Side-chain changes in an antibody Fv against a MafI family immunity protein

A tryptophan, set among tyrosines and acidic residues, marks the largely helical binding site on the target, a MafI family immunity protein. All structures and binding effects here are computed, and none has been tested experimentally.

Target sequence: MERYVYLRSLITALLEDSPLTREEVIEDVRHLMSVGEEELAFYTMCSWLYEDALSITSSYYKRLVFAADELGTPESIRKLDELIEG

Starting Fv: VH: QVQLQQSGPRLVRPSQTLSLTCAISGDSITTSVVAWSWIRQSPSRGLEWLGRTLVNSRWRNDYAVSVKSRITVNPDTSRNQFTLQLNSVTPEDTALYYCARAKPPPRRFSRYGDYWGQGTLVTVSS VL: QSALTQPASVSGSPGQSITISCTGTSSDVGRYYPVSWYQQHPDKAPKVLLYEVSKRASGVSSRFSGSKSGNTASLTISGLQAEDQADYHCSSFDFFGSFVFGGGTKLTVL

Predicted structure:
Amino acid sequence: MERYVYLRSLITALLEDSPLTREEVIEDVRHLMSVGEEELAFYTMCSWLYEDALSITSSYYKRLVFAADELGTPESIRKLDELIEG
Amino acid sequence: QVQLQQSGPRLVRPSQTLSLTCAISGDSITTSVVAWSWIRQSPSRGLEWLGRTLVNSRWRNDYAVSVKSRITVNPDTSRNQFTLQLNSVTPEDTALYYCARAKPPPRRFSRYGDYWGQGTLVTVSS
Amino acid sequence: QSALTQPASVSGSPGQSITISCTGTSSDVGRYYPVSWYQQHPDKAPKVLLYEVSKRASGVSSRFSGSKSGNTASLTISGLQAEDQADYHCSSFDFFGSFVFGGGTKLTVL
């Protein structure tokens, strides 16, 4: 499997399982992946999780950490541990 | 119409705490995902964002790295206002301080200040 | 200062068009994060002119327009008038919820 196909599938699964509610954000993330901007797509998704203060599970957070490592973008998940429900 | 009215002392001595208040009318401090922010302006630094408070299910605060160790922004829902506390001030904290409402979350991480307080010039000197 | 760069000053004559640039230097601000523009007259709070690069705030004249090319946003003022003499600030929404401001541009109308 080509690396970009792998990364796109990883982010797509995270997006589908995400608590994101803004349709325009979801469409933007999908668009960015369709034009080869997987890193920016992941960054966009994570930033909106934070900005809207959307609760996530510890399991979902671990999936975000894994994706950040695969992308080489640990800054994308900075402060997202604050969103883990209690 | 939304209005932000600032109050607080204009002179603070070095090492003391700078405290300012921003009273909101025409909107509620609890309006979901609207950020209530403090910004300062000086000739040497220009406009400098300091921090914000906002609520979406729970209250959250974000602070600029440059002041993170010294700043607190507190909402006061009973009085519909929010405060800035900046500890251990030095003359470099002399500036014109503004509070501002940041427009509801933009599509692409762009917030902007749509309503600003009148400004409070705070001088830090002996 | 480090994230958004503006010229310190620009000047123009009444009736001319002028452009003020705002260039992002880090954190992909100019690439991804839309820019807002503020006008500030002496002794007044900043007032938003444009947001999301080119959208005009309520009551803002169509003489103010915005665009972006690469990592640079531009504010254009057409039909320059004396009351346009002011400071102009660009800003962007920084990563994880902060505002970043440019250094500001003083516009002089000659």

Numbering is sequential along each chain and follows no antibody scheme. Each round modifies the baseline, the best design so far.

1. With heavy-chain R to L at position 60 and F to I at 109, plus light-chain R to K at 31, predicted binding falls sharply. The original residues respectively hydrogen-bond to target Y50, pack against target S47 and W48, and pair with target E37. The variant cannot be placed reliably, so its contacts offer no explanation.

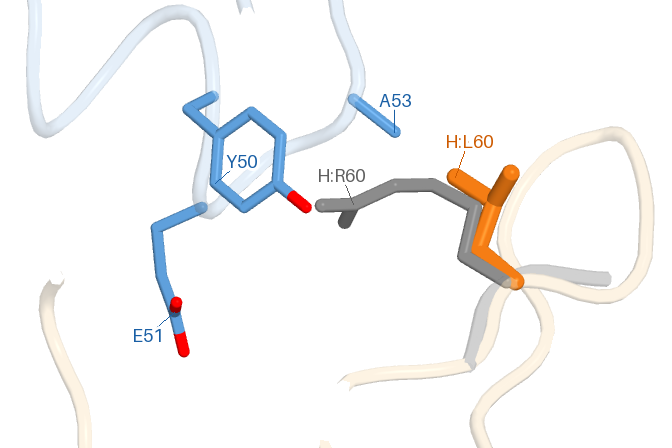
Heavy-chain R to L at position 60, overlaid on the earlier pose, with the old side chain gray, the new orange, and target Y50, E51 and A53 blue. Only one of the repeated predictions is pictured each time, with dashes for its possible hydrogen bonds; a bond that most other predictions lack is treated as absent in the text.

2. With heavy-chain R to M at position 60 and F to W at 109, plus light-chain Y to L at 33, the Fv is predicted to hold the target far less firmly. Its pose is uncertain, but methionine and leucine cannot reproduce the original hydrogen bonds to target Y50 and Y43, which may contribute.

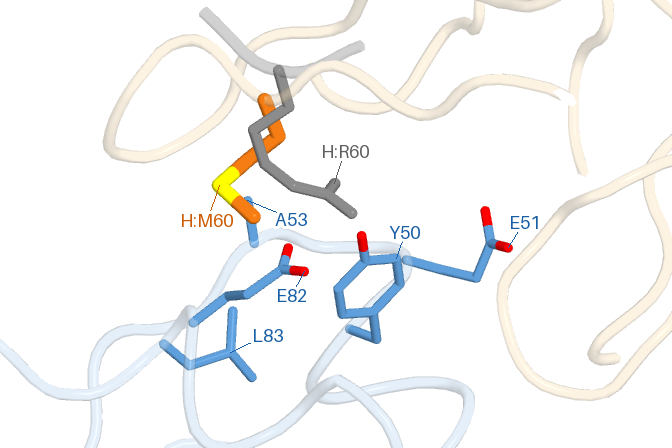
Heavy-chain R to M at position 60, near target Y50, A53 and E82.

3. Once heavy-chain R to K at position 107 is introduced with light-chain Y to F at 32 and F to Y at 93, modelled binding is about the same. Heavy-chain K107 loses the salt bridge to target D28, while light-chain Y93 gains a hydrogen bond to target E51. Light-chain F32 still packs against target L40, suggesting that the ring suffices there. The baseline stays.

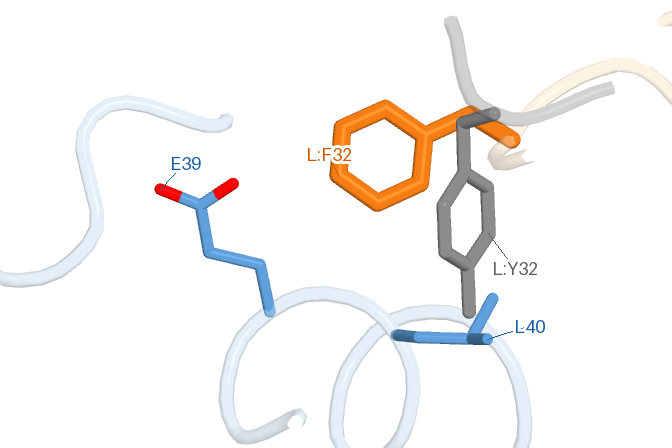
Light-chain Y to F at position 32, overlaid on the new pose beside target E39 and L40.

4. Consider heavy-chain S to D at position 32, R to V at 58 and P to K at 104, which together improve predicted binding. Previously idle positions engage: heavy-chain D32 pairs with target R22, while heavy-chain K104 pairs with target E51, hydrogen-bonds to S47 and lies against W48. These complementary charges plausibly outweigh the arginine's lost hydrogen bond to the target E82 backbone. This variant becomes the baseline.

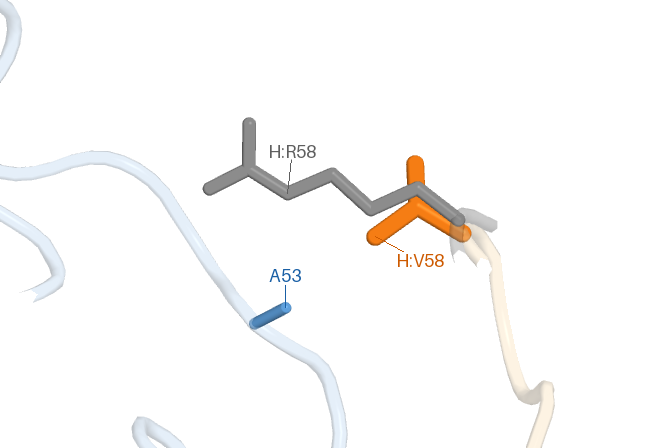
Heavy-chain R to V at position 58, overlaid on the new pose beside target A53.

5. In the variant with heavy-chain K to F at position 104 and R to K at 107, plus light-chain F to P at 95, the computed hold is stronger. Heavy-chain F104 packs against target W48 and E51 without a salt bridge, and the contact at 107 shifts from target D28 to E24. Light-chain P95 keeps target S47 but leaves Y43, which light-chain Y33 now packs against, perhaps because there is more room. All three changes carry forward.

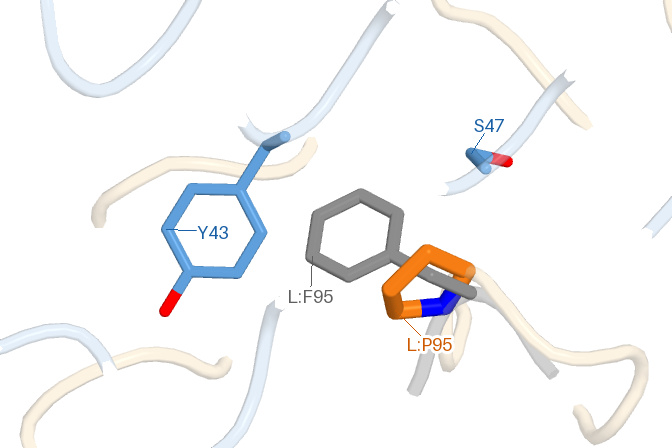
Light-chain F to P at position 95, near target Y43 and S47.

6. Introducing heavy-chain N to H at position 56, with light-chain F to Y at 96 and G to H at 97, lowers predicted affinity. Heavy-chain H56 preserves the hydrogen bonds to target E51 and D52. Light-chain F96 covers target Y50 and S76 through L80, whereas the tyrosine retains only R78. Light-chain H97 reaches target Y50 but apparently does not compensate.

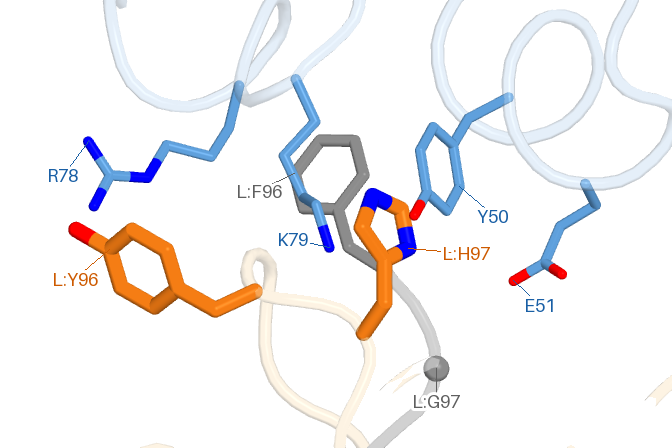
Light-chain F to Y at position 96 and G to H at 97, overlaid on the new pose beside target Y50 and R78.

7. With heavy-chain V to R at position 58 and F to K at 104, plus light-chain P to G at 95, predicted binding rises sharply. Heavy-chain R58 only grazes the target, and heavy-chain K104 packs against target W48 and E51 as phenylalanine does. Light-chain G95 gains a backbone hydrogen bond to target S47, possibly because glycine lets the loop settle closer, and heavy-chain R108 pairs with target D28. No single change can be credited, and all three enter the baseline.

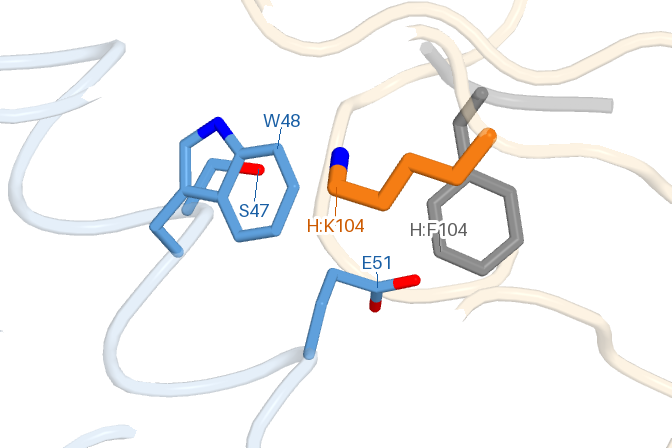
Heavy-chain F to K at position 104, near target S47, W48 and E51.

8. With heavy-chain R to K at position 52 and R to H at 60, plus light-chain Y to Q at 32, the modelled Fv holds less firmly. The lysine keeps the salt bridge to target E51, but the histidine loses the one to target E82. The glutamine gives up ring packing against target E39, L40 and Y43. Either loss could matter.

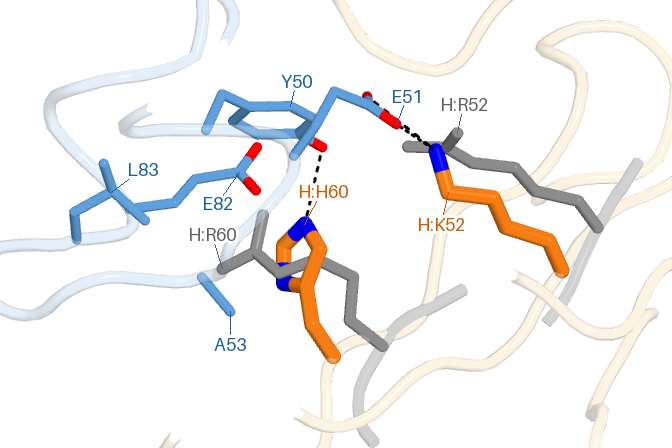
Heavy-chain R to H at position 60 and R to K at 52, near target Y50, E51 and E82.

9. Once heavy-chain K to N at position 104 joins light-chain Y to S at 32 and G to N at 95, the Fv is expected to bind much more weakly. Heavy-chain N104 loses target E51, and light-chain S32 merely brushes target L40. Light-chain N95 gains packing but lacks glycine's backbone bond to target S47, suggesting a shifted loop.

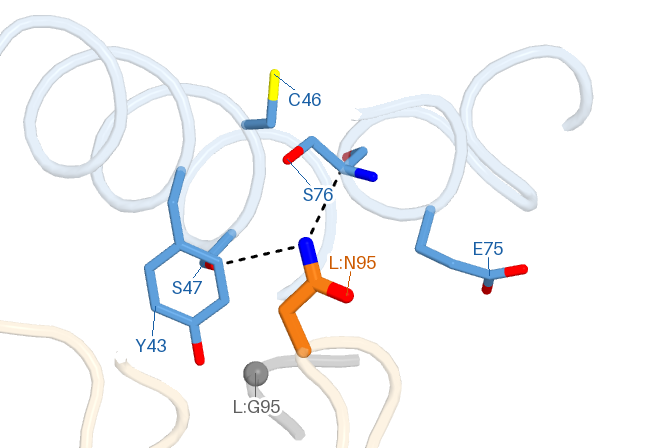
Light-chain G to N at position 95, near target Y43, S47 and S76.

10. Consider heavy-chain D to E at position 32 and R to L at 52, plus light-chain Y to N at 32, which worsen computed binding. The glutamate still pairs with target R22. Likelier costs are the uncharged leucine, which loses target E51, and the asparagine, which cannot match the ring's coverage of target E39, L40 and Y43.

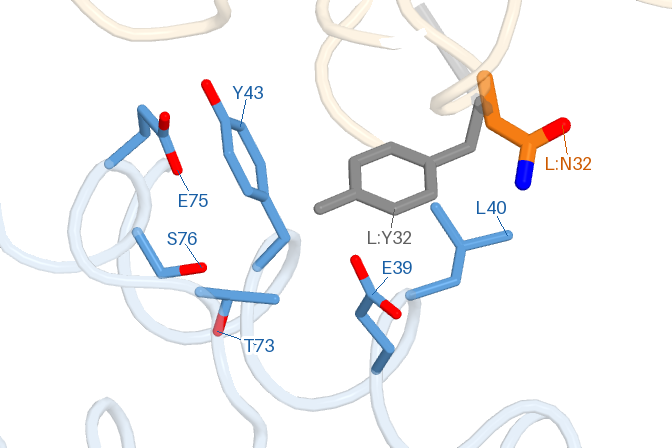
Light-chain Y to N at position 32, near target E39, L40 and Y43.

11. In the variant with light-chain R to Q at position 31, Y to H at 33 and G to Y at 97, the predicted hold is weaker. Neutral glutamine forfeits salt bridges to target E39 and E75, and histidine loses hydrogen bonds to target Y43 and R78. The new tyrosine reaches target Y50 and K79, but heavy-chain D62 loses its packing and salt bridge there, perhaps through competition.

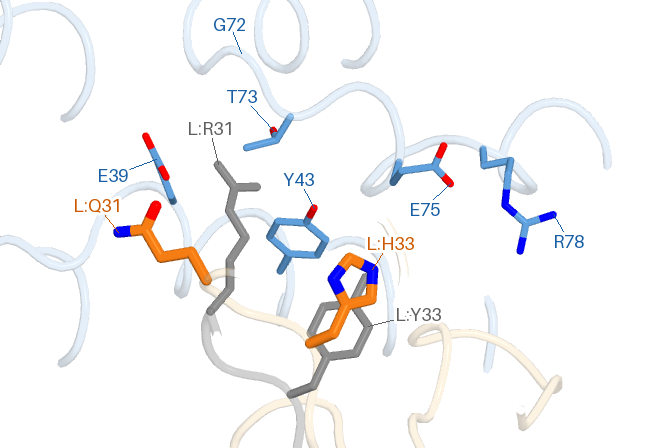
Light-chain R to Q at position 31 and Y to H at 33, near target E39, Y43 and E75.

12. Introducing heavy-chain R to Y at position 52 and R to L at 108, with light-chain Y to H at 33, lowers modelled affinity. The arginines' salt bridges to target E51 and D28 disappear, and the histidine bonds to target Y43 but not R78. Removing positive charge probably suits this acidic surface poorly.

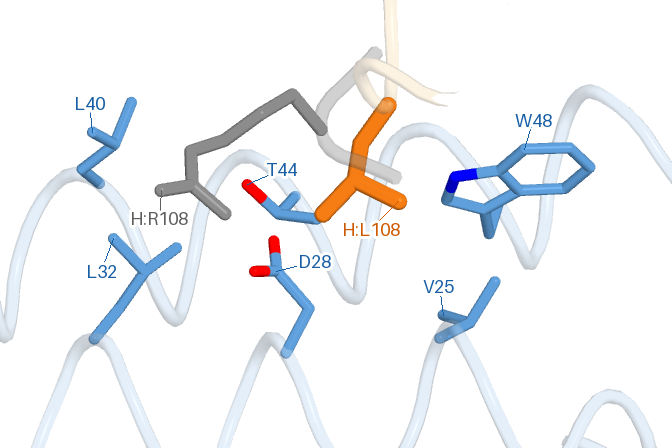
Heavy-chain R to L at position 108, near target D28, L32 and W48.

13. With heavy-chain R to I at position 58, plus light-chain R to W at 31 and F to Y at 96, predicted binding drops steeply. Neither isoleucine nor tryptophan keeps a steady contact, while the tyrosine retains most of the ring packing. Since heavy-chain R58 is peripheral, losing light-chain R31's salt bridges to target E39 and E75 may cost more.

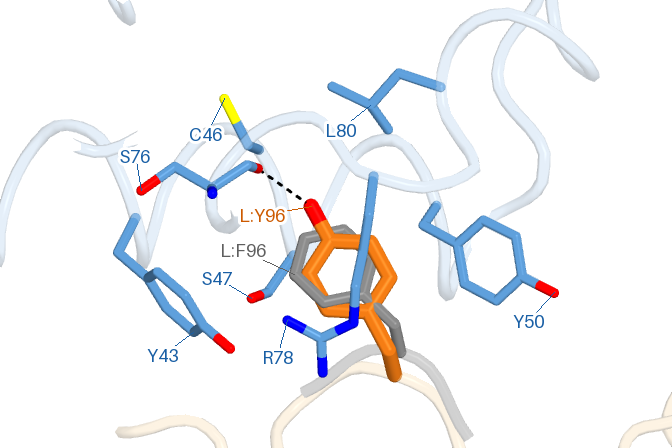
Light-chain F to Y at position 96, near target Y43, Y50, S76 and L80.

14. With heavy-chain D to S at position 32 and S to Y at 57, plus light-chain G to R at 95, the Fv is predicted to hold far less firmly. Serine reduces the salt bridge with target R22 to a hydrogen bond, and arginine loses glycine's backbone bond to target S47. The tyrosine's new contacts with target T21, D52 and L54 seem insufficient in exchange.

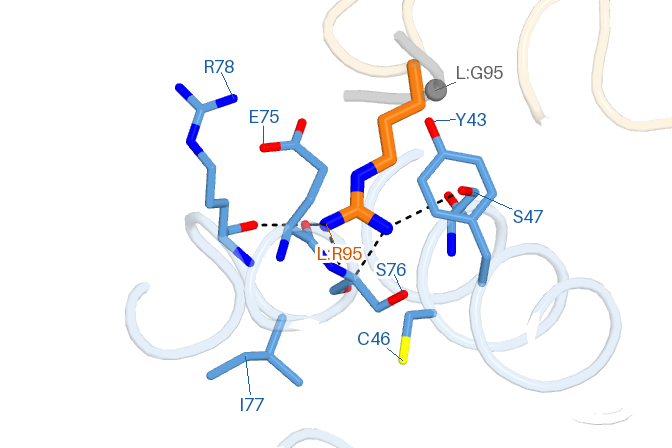
Light-chain G to R at position 95, near target Y43, S47 and E75.

15. Once heavy-chain D to Q at position 32 and P to F at 105 accompany light-chain G to K at 95, the modelled Fv becomes a much weaker binder. No dependable pose emerges to explain this. The baseline's charge pair with target R22 and close backbone approach to target S47 are plausible casualties.

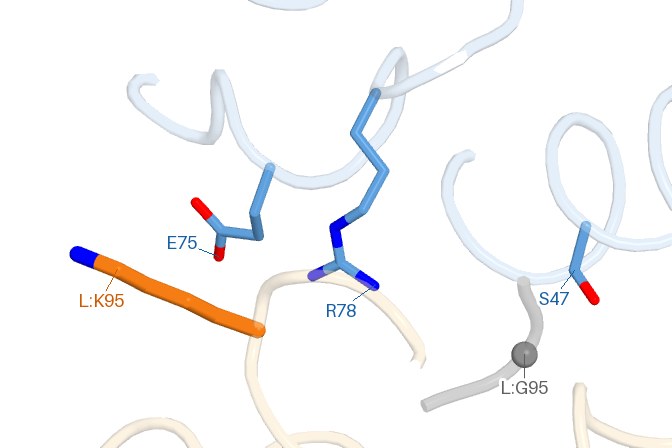
Light-chain G to K at position 95, overlaid on the earlier pose beside target S47, E75 and R78.

16. Consider heavy-chain K to E at position 107, with light-chain Y to M at 32 and F to W at 93, which greatly worsen predicted binding. Where lysine rests against target D28, glutamate only skims target E24 and D28, which probably repel it. Methionine loses the tyrosine's packing, while tryptophan maintains contact with target E51.

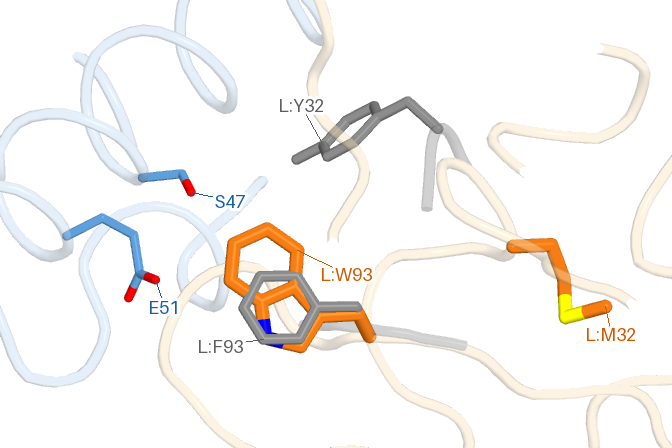
Light-chain Y to M at position 32 and F to W at 93, overlaid on the new pose with target S47 and E51.

17. In the variant with heavy-chain D to L at position 32, plus light-chain Y to G at 32 and F to L at 96, the computed hold is far weaker. Position 32 disengages in both chains. Light-chain L96 packs only against target Y50 and R78, suggesting that leucine cannot cover the broad patch beneath phenylalanine.

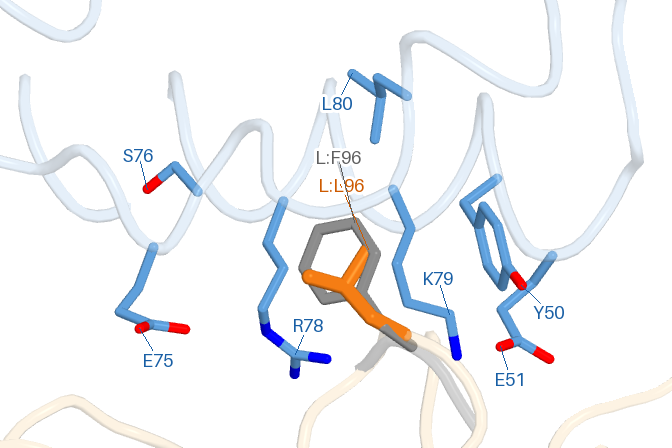
Light-chain F to L at position 96, near target Y50, R78 and K79.

18. Introducing heavy-chain K to G at position 104 and P to R at 105, with light-chain G to F at 95, greatly lowers predicted affinity. Heavy-chain G104 abandons target W48 and E51, and the arginine, like proline, only grazes target W48. Light-chain F95 packs against target Y43 and S76 but loses the backbone bond to S47, consistent with bulk holding the loop away.

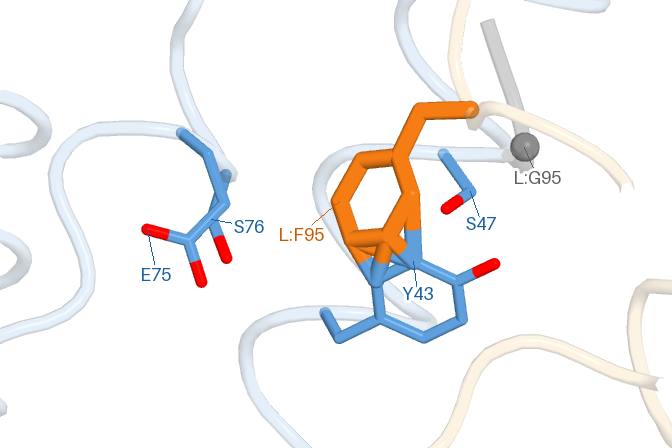
Light-chain G to F at position 95, near target Y43, S47 and S76.

The round 7 design ranks highest, with a confidently modelled interface and far better predicted binding than the start. Its net changes are heavy-chain S to D at position 32, P to K at 104 and R to K at 107, and light-chain F to G at 95.

Final Fv: VH: QVQLQQSGPRLVRPSQTLSLTCAISGDSITTDVVAWSWIRQSPSRGLEWLGRTLVNSRWRNDYAVSVKSRITVNPDTSRNQFTLQLNSVTPEDTALYYCARAKKPPKRFSRYGDYWGQGTLVTVSS VL: QSALTQPASVSGSPGQSITISCTGTSSDVGRYYPVSWYQQHPDKAPKVLLYEVSKRASGVSSRFSGSKSGNTASLTISGLQAEDQADYHCSSFDGFGSFVFGGGTKLTVL

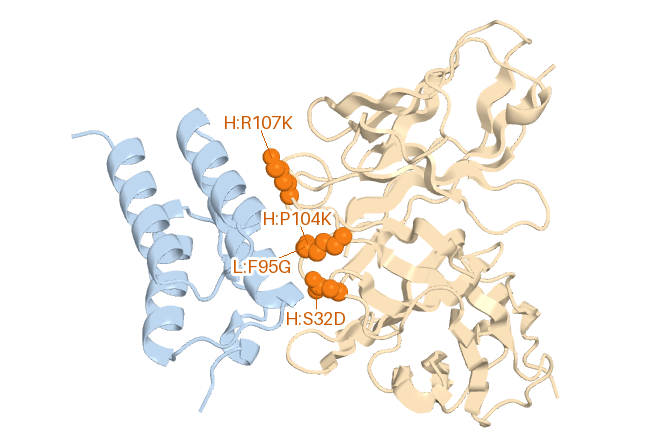
The final complex, with the target pale blue, the Fv pale orange and side chains that differ from the start as orange spheres.

Because the changes come in groups, preferences at single positions remain inferences. The predictions favor complementary charge: heavy-chain R52 and R111 at target E51, heavy-chain R108 at target D28, heavy-chain R60 at target E82 and Y50, light-chain R31 at target E39 and E75, and heavy-chain D32 at target R22. They also favor a long or aromatic side chain at heavy-chain 104 against target W48.

On the light chain, they favor an aromatic ring at 32 over target L40, tyrosine at 33 beside target Y43, phenylalanine at 96 against target Y50, and glycine at 95, whose backbone reaches target S47. They disfavor bulk at light-chain 95 or 97, loss of those rings, neutral replacements for the salt-bridging residues, and negative charge near target D28.